The target is dTMP kinase from Pentapetalae.

Target sequence: MISSYLANQSNLDDRAIHLLFSAIRWEKRSLMESKLRSGTTLIVDRYSFSGVAFSSAKGLDMKWCKAPEAGLLAPDVVIYLDISRAAERGGYGGERYEKLEFQKKVAQSYTTLQDSTWKIVDATLPIEIVEEQLRRIVVECVMTCHKGKPFAHLWQN

Starting binder sequence: MAVLVNFIGIVIFVVKNPKKPLSEEEIEIIVDYLIKAAKGYDDDDDEEEVIYEVSDDDEEEEDE

Co-folded model of the target and the binder:
Amino acid sequence: MISSYLANQSNLDDRAIHLLFSAIRWEKRSLMESKLRSGTTLIVDRYSFSGVAFSSAKGLDMKWCKAPEAGLLAPDVVIYLDISRAAERGGYGGERYEKLEFQKKVAQSYTTLQDSTWKIVDATLPIEIVEEQLRRIVVECVMTCHKGKPFAHLWQN
Amino acid sequence: MAVLVNFIGIVIFVVKNPKKPLSEEEIEIIVDYLIKAAKGYDDDDDEEEVIYEVSDDDEEEEDE
């Protein structure tokens, strides 16, 4: 599977990696649209926003990164979870500065991509507070979509 | 496990429900998934994009 291959391939060109992920999204587009039309709700962990933000943070031009994504389905809501105090992931030693610096660039890229469909949630708050915020966001989105909200598409204009 | 200073995750939610509103159960499934994402932001190093389907009208049995 292409996505598993990409996850394990460390020396592919960054542009090639970006375009292969874009191709995967386009391959899935027809099925996603079909499921949405039939009433299935989709939750996508990452998507074009992550692809553009990570590629841009690696130094690729953001306009170039967005171009192959233009026309993909736009989500009804983007939930941006701030998880700054999440549990450690085995990263002892000197990689911390590079990781933090890269994540800072990713965050800057996300800020540039934000629009009115984004909801920012501080995931470092007590879990009961985070859950209530997420529930309210989801309920509001469902109510809006129940009214027959038309499909939107990424970055065409 | 050491805590990183800042780590920002994204969960993208695409909702389209032209037939009927989502049930209370479906909403809870969505919220539960988002909570797991918030608590386990990167329990694995998998950068794989994952699509989860939530449907009230299940044509296949869930948890028989």
């Amino acid at each position: 599977m292409i996505s598993s291959y990409l996850a394990n391939q460390s020396n592919l060109d960054d542009r090639a990696i970006h375009l292969l992920f874009s191709a995967i999204r386009w391959e899935k587009r027809s099925l996603m649209e079909s499921k949405l039309r039939s009433g299935t709700t989709l939750i996508v962990d990452r998507y074009s926003f992550s692809g553009v933000a990570f590629s841009s943070a690696k130094g690729l031009d953001m306009k170039w990164c967005k171009a192959p994504e233009a026309g993909l389905l736009a989500p009804d809501v983007v939930i941006y979870l701030d998880i700054s105090r999440a549990a450690e992931r085995g990263g002892y030693g000197g990689e911390r500065y590079e990781k933090l610096e890269f994540q800072k660039k990713v965050a800057q890229s996300y800020t540039t991509l934000q629009d009115s469909t984004w909801k920012i949630v501080d995931a470092t708050l007590p879990i009961e507070i985070v859950e209530e915020q997420l529930r309210r966001i989801v309920v509001e989105c469902v109510m809006t979509c129940h009214k027959g909200k038309p499909f939107a598409h990424l970055w065409q204009n | 496990m050491a805590v990183l200073v800042n780590f920002i995750g994204i969960v993208i939610f695409v909702v389209k429900n032209p037939k009927k509103p989502l049930s209370e159960e479906e909403i809870e499934i969505i919220v539960d998934y988002l909570i797991k994402a918030a608590k386990g932001y990167d329990d694995d190093d998998d950068e794989e994009e994952v699509i989860y389907e939530v449907s009230d009208d299940d044509e296949e049995e869930e948890d028989e």

Nothing here is measured in a lab: every structure and every effect on binding is a computed prediction.

Candidate 1 carries Y41Q. Computed for this replacement: essentially unaltered binding. Binder position 41 lies in a loop, and neither tyrosine nor glutamine makes lasting contact with the target, which likely explains the indifference. The starting design remains the template.

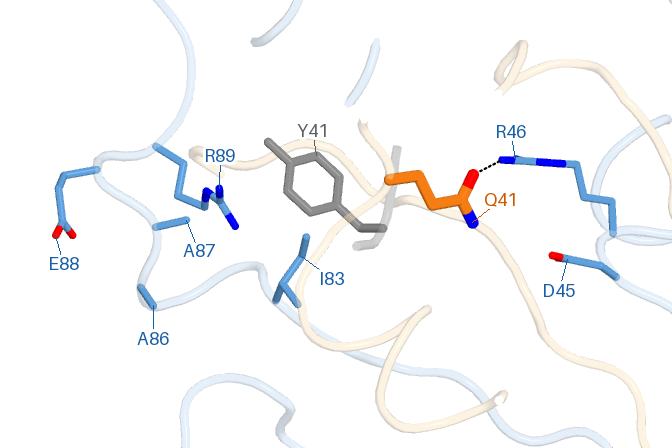
Y41Q near target D45, R46 and A86 to R89, with the old side chain in gray, the new one in orange and target residues in blue. These views use one predicted model apiece and draw its polar contacts as dashes; the description keeps to bonds found in a majority of the models.

Candidate 2 combines N6E and G9L. It seems from the prediction that the pair is highly favorable to binding. In the binder's first strand, G9 only grazes target Y80 and L81, whereas L9 forms a backbone hydrogen bond with target R46 and nestles among R46, F49, V78, Y110 and W118. Leucine plausibly fills a largely hydrophobic pocket that glycine cannot.

In the preceding loop, N6 has no stable partner, while E6 hydrogen-bonds through its backbone to target I83 and S84. Binder V11 also gains contact with target V44 and V78, suggesting that the strand has reseated. This candidate cannot divide the credit between its replacements, and both enter the template.

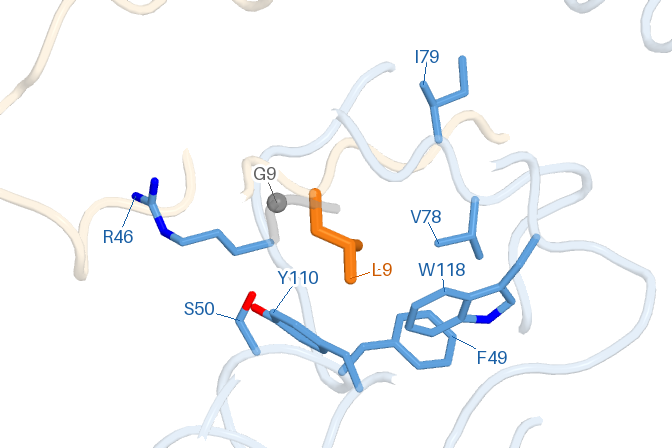
G9L, with the old binder laid onto the new pose, beside target R46, F49, V78, Y110 and W118.

Candidate 3 introduces L4M and E53Q. Engineered into the template, they are predicted to preserve binding. Binder loop residue 4 keeps its backbone bond to target R85 but lets go of S84 and A87. In the binder's second strand, Q53 trades the salt bridge with target K35 for a hydrogen bond and still rests against K35, T40 and L42, so the charge appears dispensable. Neither replacement is kept.

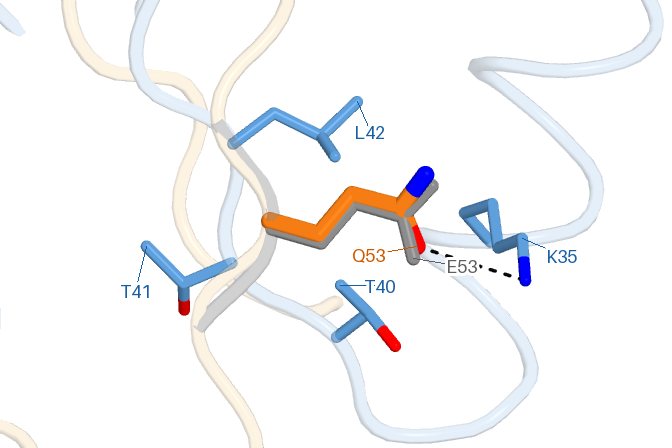
E53Q beside target K35, T40 and L42.

Candidate 4 is L9S. Relative to the template, it is predicted to bind worse. Serine retains the backbone bond to target R46 and the contact with Y110, and adds a hydrogen bond to S50, but it no longer reaches F49, V78 or W118. A small polar group apparently cannot make up for the lost hydrophobic burial. L9 stays.

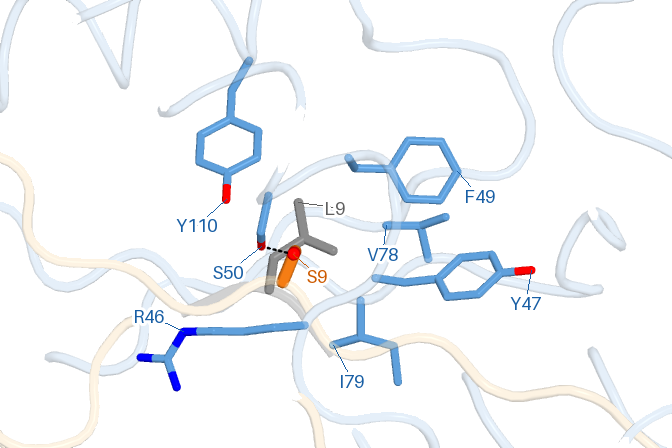
L9S among target R46, F49, S50, V78 and Y110.

Candidate 5 pairs F7E with L34I. Re: these replacements, modelled binding is much like the template's. In the first strand, F7 lies against target Y80, D82 and A107; E7 keeps Y80 and reaches Y110, though it brings a like charge close to D82. In the binder's helix, I34 meets target I79 and L134 just as leucine does. The aromatic ring at position 7 seems nonessential, and the template is unchanged.

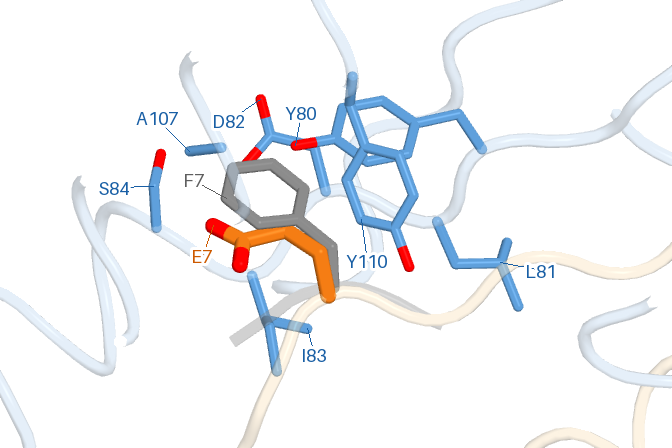
F7E near target Y80, D82, A107 and Y110.

Candidate 6 carries F13V and P21M. Computed for the pair: far weaker binding. F13, at the end of the first strand, sits in a broad hydrophobic pocket of target M32, L36, L42, V44, Y47, L73, A74 and P75, with a backbone bond to L42. V13 pairs with target V77 instead, the pose shifts, and binder E6 loses its backbone bonds. In a binder loop, M21 adds target V142 and M143 to proline's contact with H146. Vacating the pocket is the likelier cause, though the effects are not separated. Both replacements are dropped.

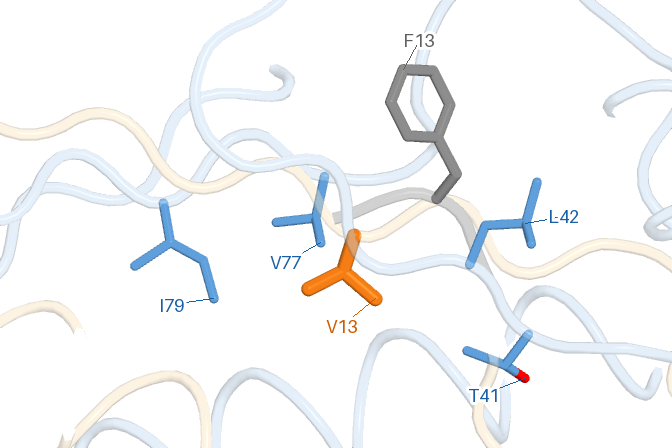
F13V, with the old binder laid onto the new pose, near target T41, L42, V77 and I79.

Candidate 7 is V11D. Placed in the template, it seems inconsequential for predicted binding. This first-strand residue keeps its backbone bond to target V44 and still touches Y47 and P75, but loses side-chain packing with V44, F49 and V78. A charge in such nonpolar surroundings would usually be costly, and the contacts do not explain the tolerance. V11 is retained.

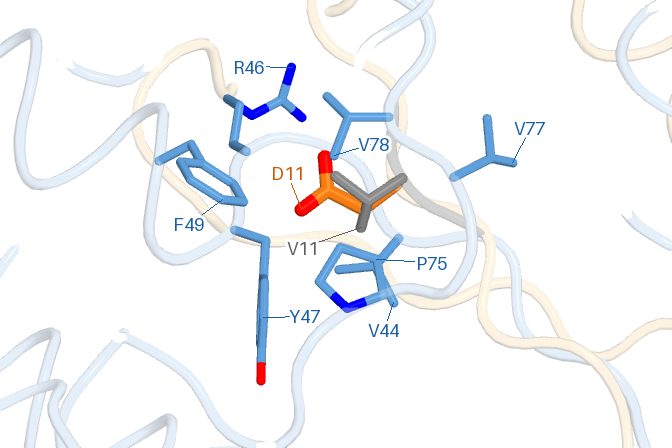
V11D among target V44, Y47, F49, P75 and V78.

Candidate 8 brings F7Y and V54L. Engineered into the template, they loosen predicted binding. Y7 has the same target neighbors as phenylalanine: Y80, D82 and A107. In the second strand, L54 keeps the backbone bond to target T41 but loses valine's packing against T41 and I43. That points tentatively to position 54, where a beta-branched side chain may suit the strand better. Neither is carried forward.

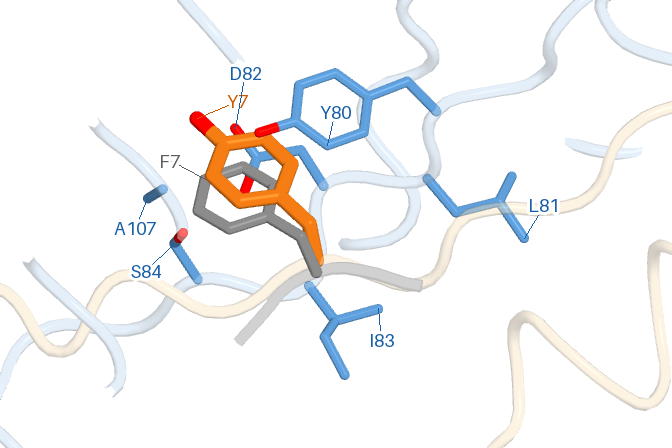
F7Y beside target Y80, D82 and A107.

Candidate 9 is V50R. Relative to the template, it is expected to bind about the same. In the second strand, V50 only skims target I43, V44 and D45. R50 makes a backbone bond with D45, but its side chain finds no partner, so its identity probably matters little. The template stands.

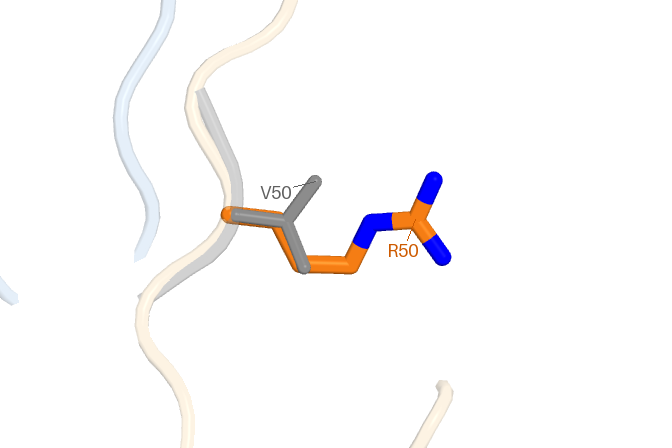
V50R, with no target residue close enough to be drawn.

Candidate 10 is F13L. Re: this replacement, the modelled binder holds the target far more loosely. Leucine preserves the backbone bond to target L42 and still touches M32, L36, L73 and P75, but gives up packing with L42, V44, Y47 and A74. With no second replacement involved, this suggests that hydrophobicity alone is insufficient and that the pocket needs the size and flat shape of the ring. F13 stays.

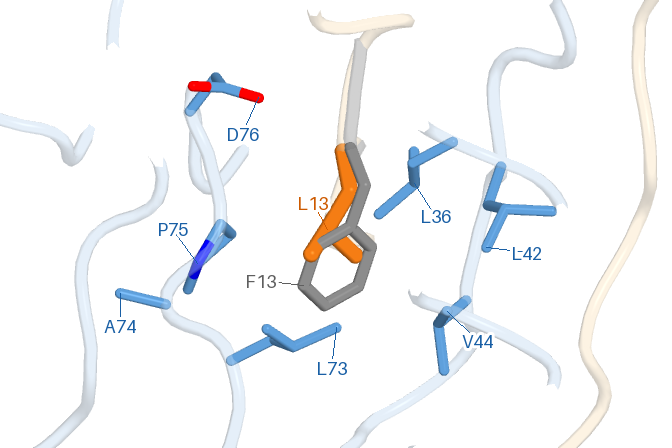
F13L among target L36, L42, V44, L73, A74 and P75.

Candidate 11 is V54S. Computed for this replacement: much weaker binding. Serine keeps the backbone pairing with target T41 and adds a hydrogen bond to that residue's backbone, but loses I43. Elsewhere, binder Y33 also leaves target I43, and binder E49 loses its salt bridge with target R25. Since both serine and leucine lose the I43 contact, valine's compact nonpolar shape may be what seats this strand. V54 stays.

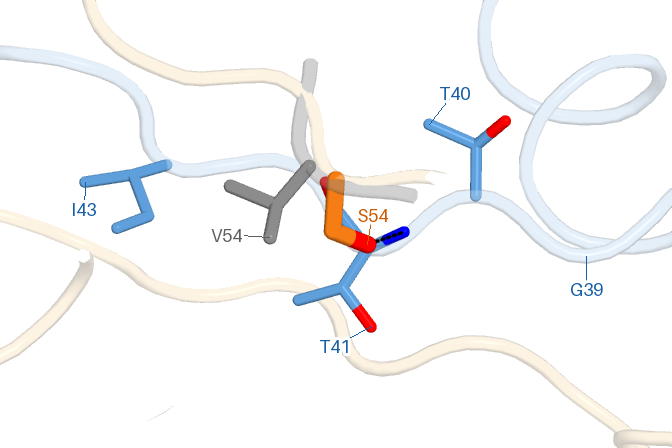
V54S beside target T40, T41 and I43.

Candidate 12 combines L9Y and D46G. In the prediction, the pair seems unfavorable to binding. Y9 hydrogen-bonds to the backbone of target Y47, F49 and S50 and still contacts F49, V78 and Y110, but it loses W118 and the backbone pairing with R46. In a binder loop, G46 gains a backbone hydrogen bond to target R46, which aspartate only brushes. Tyrosine may be too long or too polar for leucine's pocket, although D46G could contribute. Both are discarded.

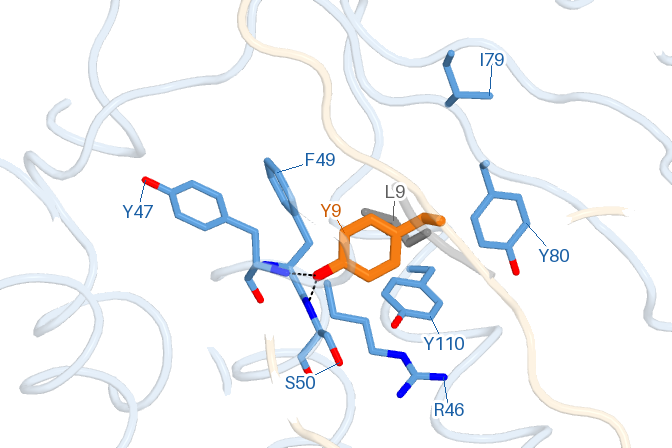
L9Y among target R46, Y47, F49, S50, Y80 and Y110.

Candidate 13 carries F7G and F13A. Engineered into the template, they sharply loosen predicted binding. G7 gives up the packing against target Y80, D82 and A107, and neighboring binder E6 loses backbone bonds to target I83 and S84. A13 retains its backbone bond to target L42, but its side chain reaches only L36. The emptied pocket fits the other losses at position 13, and a flexible glycine may add to the cost. Neither is kept.

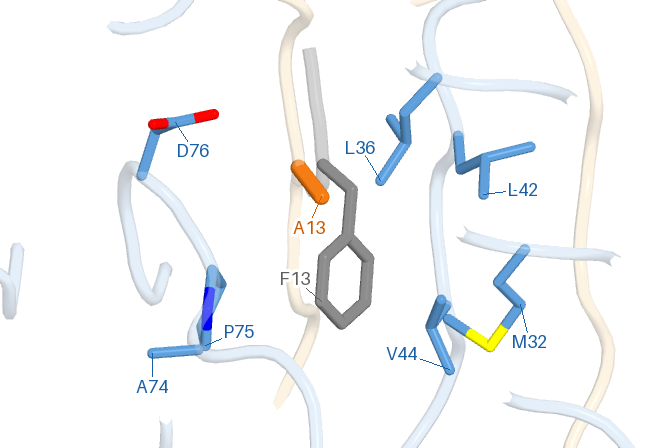
F13A among target M32, L36, L42, V44, A74 and P75.

Candidate 14 is V15N. Relative to the template, it is predicted to bind better. In the loop after the first strand, both residues lie against target G39 and T40 and hydrogen-bond through the backbone to T41. Asparagine adds a side-chain hydrogen bond to the backbone of G39, and binder N17 gains contact with target S38. An amide plausibly suits this target loop because it can satisfy a backbone polar group, which valine's side chain cannot. V15N joins the template.

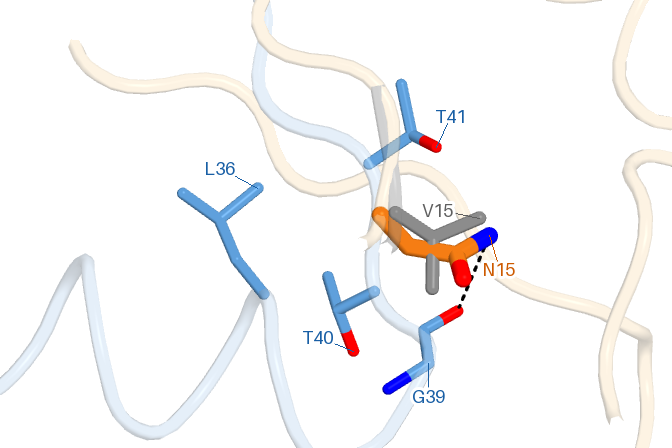
V15N beside target G39, T40 and T41.

Candidate 15 pairs E6Y with I8V. Re: these replacements, computed binding is about equal to the template's. Y6 holds on to target I83 but loses the bonds to S84 and the salt bridge that E6 makes with R85 in the current template. In the first strand, V8 reproduces isoleucine's backbone bond to target L81 and its packing with L81 and I83. Glutamate's extra polar contacts therefore seem optional. The template is unchanged.

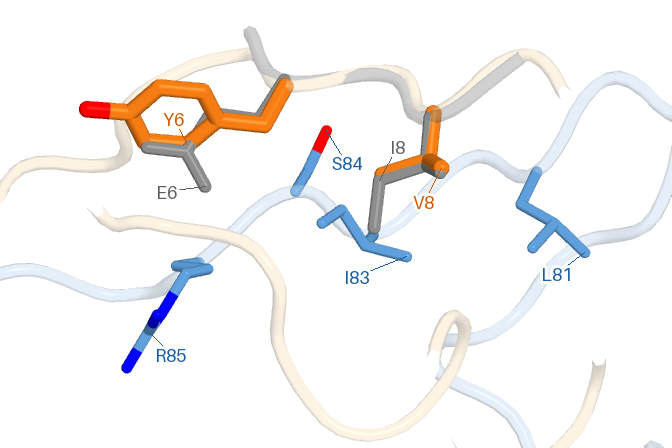
E6Y and I8V beside target L81, I83, S84 and R85.

Candidate 16 is V31I. Computed for this replacement: no appreciable change in binding. On the binder's helix, valine touches target R135 and V138, while isoleucine touches only R135. The extra carbon finds no new partner, and V31 is retained.

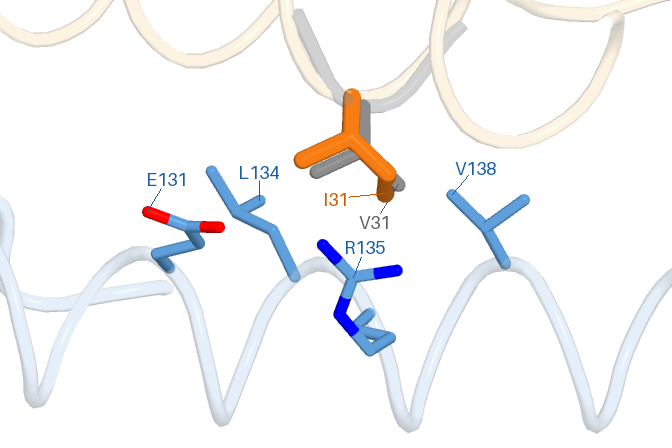
V31I facing target E131, L134, R135 and V138.

Candidate 17 introduces L4D and I12V. Placed in the template, they seem immaterial to predicted binding. D4 keeps the backbone pairing with target R85, losing side-chain contact there while gaining a backbone bond to S84. In the first strand, V12 maintains the backbone bonds to target D76 and V77 and the packing against V77. Both positions may act mainly through the backbone. Neither replacement is adopted.

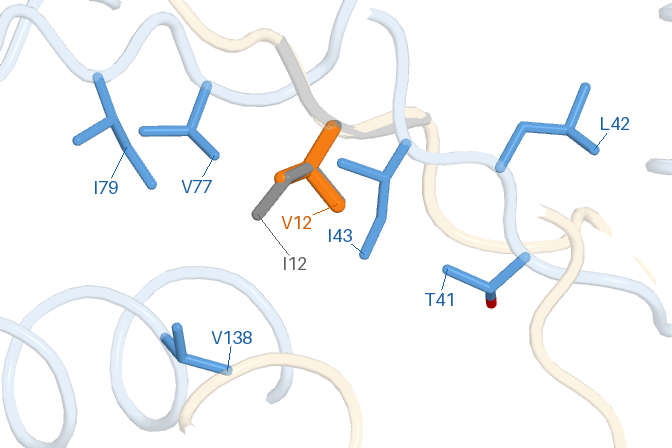
I12V near target T41, I43, V77, I79 and V138.

Candidate 18 combines D46Y and E48P. Engineered into the template, they are predicted to preserve binding. In the loop before the second strand, Y46 replaces a backbone bond to target R46 with packing and hydrogen bonds to both D45 and R46. P48 largely loses glutamate's contact with target S3. Gains and losses may cancel, or this acidic binder loop may contribute little. The template stays as it is.

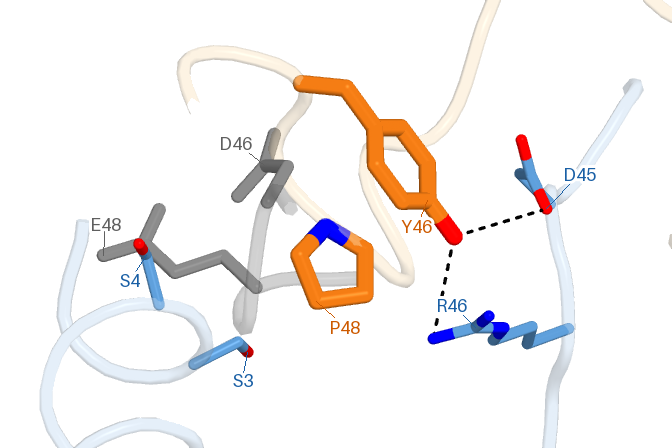
D46Y and E48P near target S3, S4, D45 and R46.

The best design overall is candidate 14, which carries N6E, G9L and V15N. It is predicted to bind far better than the starting design, and its interface is modelled with confidence.

Final binder sequence: MAVLVEFILIVIFVNKNPKKPLSEEEIEIIVDYLIKAAKGYDDDDDEEEVIYEVSDDDEEEEDE

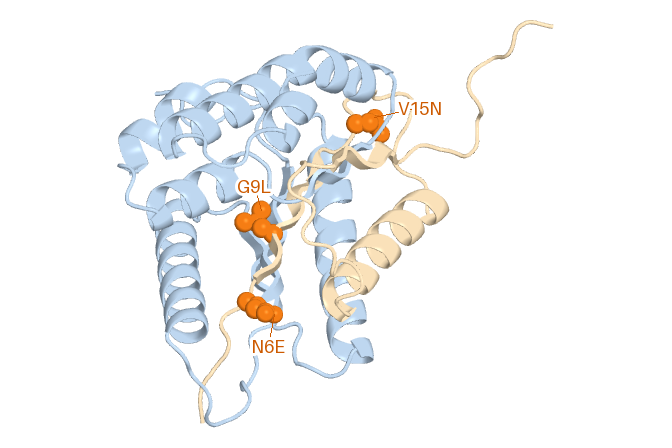
The final complex, with the target in pale blue, the binder in pale orange and the side chains that differ from the start as orange spheres.

The predictions favor a binder that pairs its strands with the target's strands around T41 to V44 and D76 to L81, and anchors them with well-fitted hydrophobic side chains. Binder position 13 is best served by phenylalanine in the pocket around target L36, L42, V44 and P75. Position 9 favors leucine against target F49, V78, Y110 and W118, and position 54 favors valine against target T41 and I43. At position 15, asparagine is preferred for its reach to the backbone of target G39.

The binder's helix lays I30, V31, L34 and I35 across target I43, I79 and I127 to V138, where conservative replacements bring no predicted gain. Binder positions 4, 6, 11, 41, 46, 48, 50 and 53 accept quite different chemistry, and the salt bridges at 6 and 53 appear expendable. The predictions argue against shrinking F13, putting serine at 9 or 54 and, less certainly, putting larger residues at those two positions. At these anchors, a new hydrogen bond does not appear to repay lost hydrophobic packing.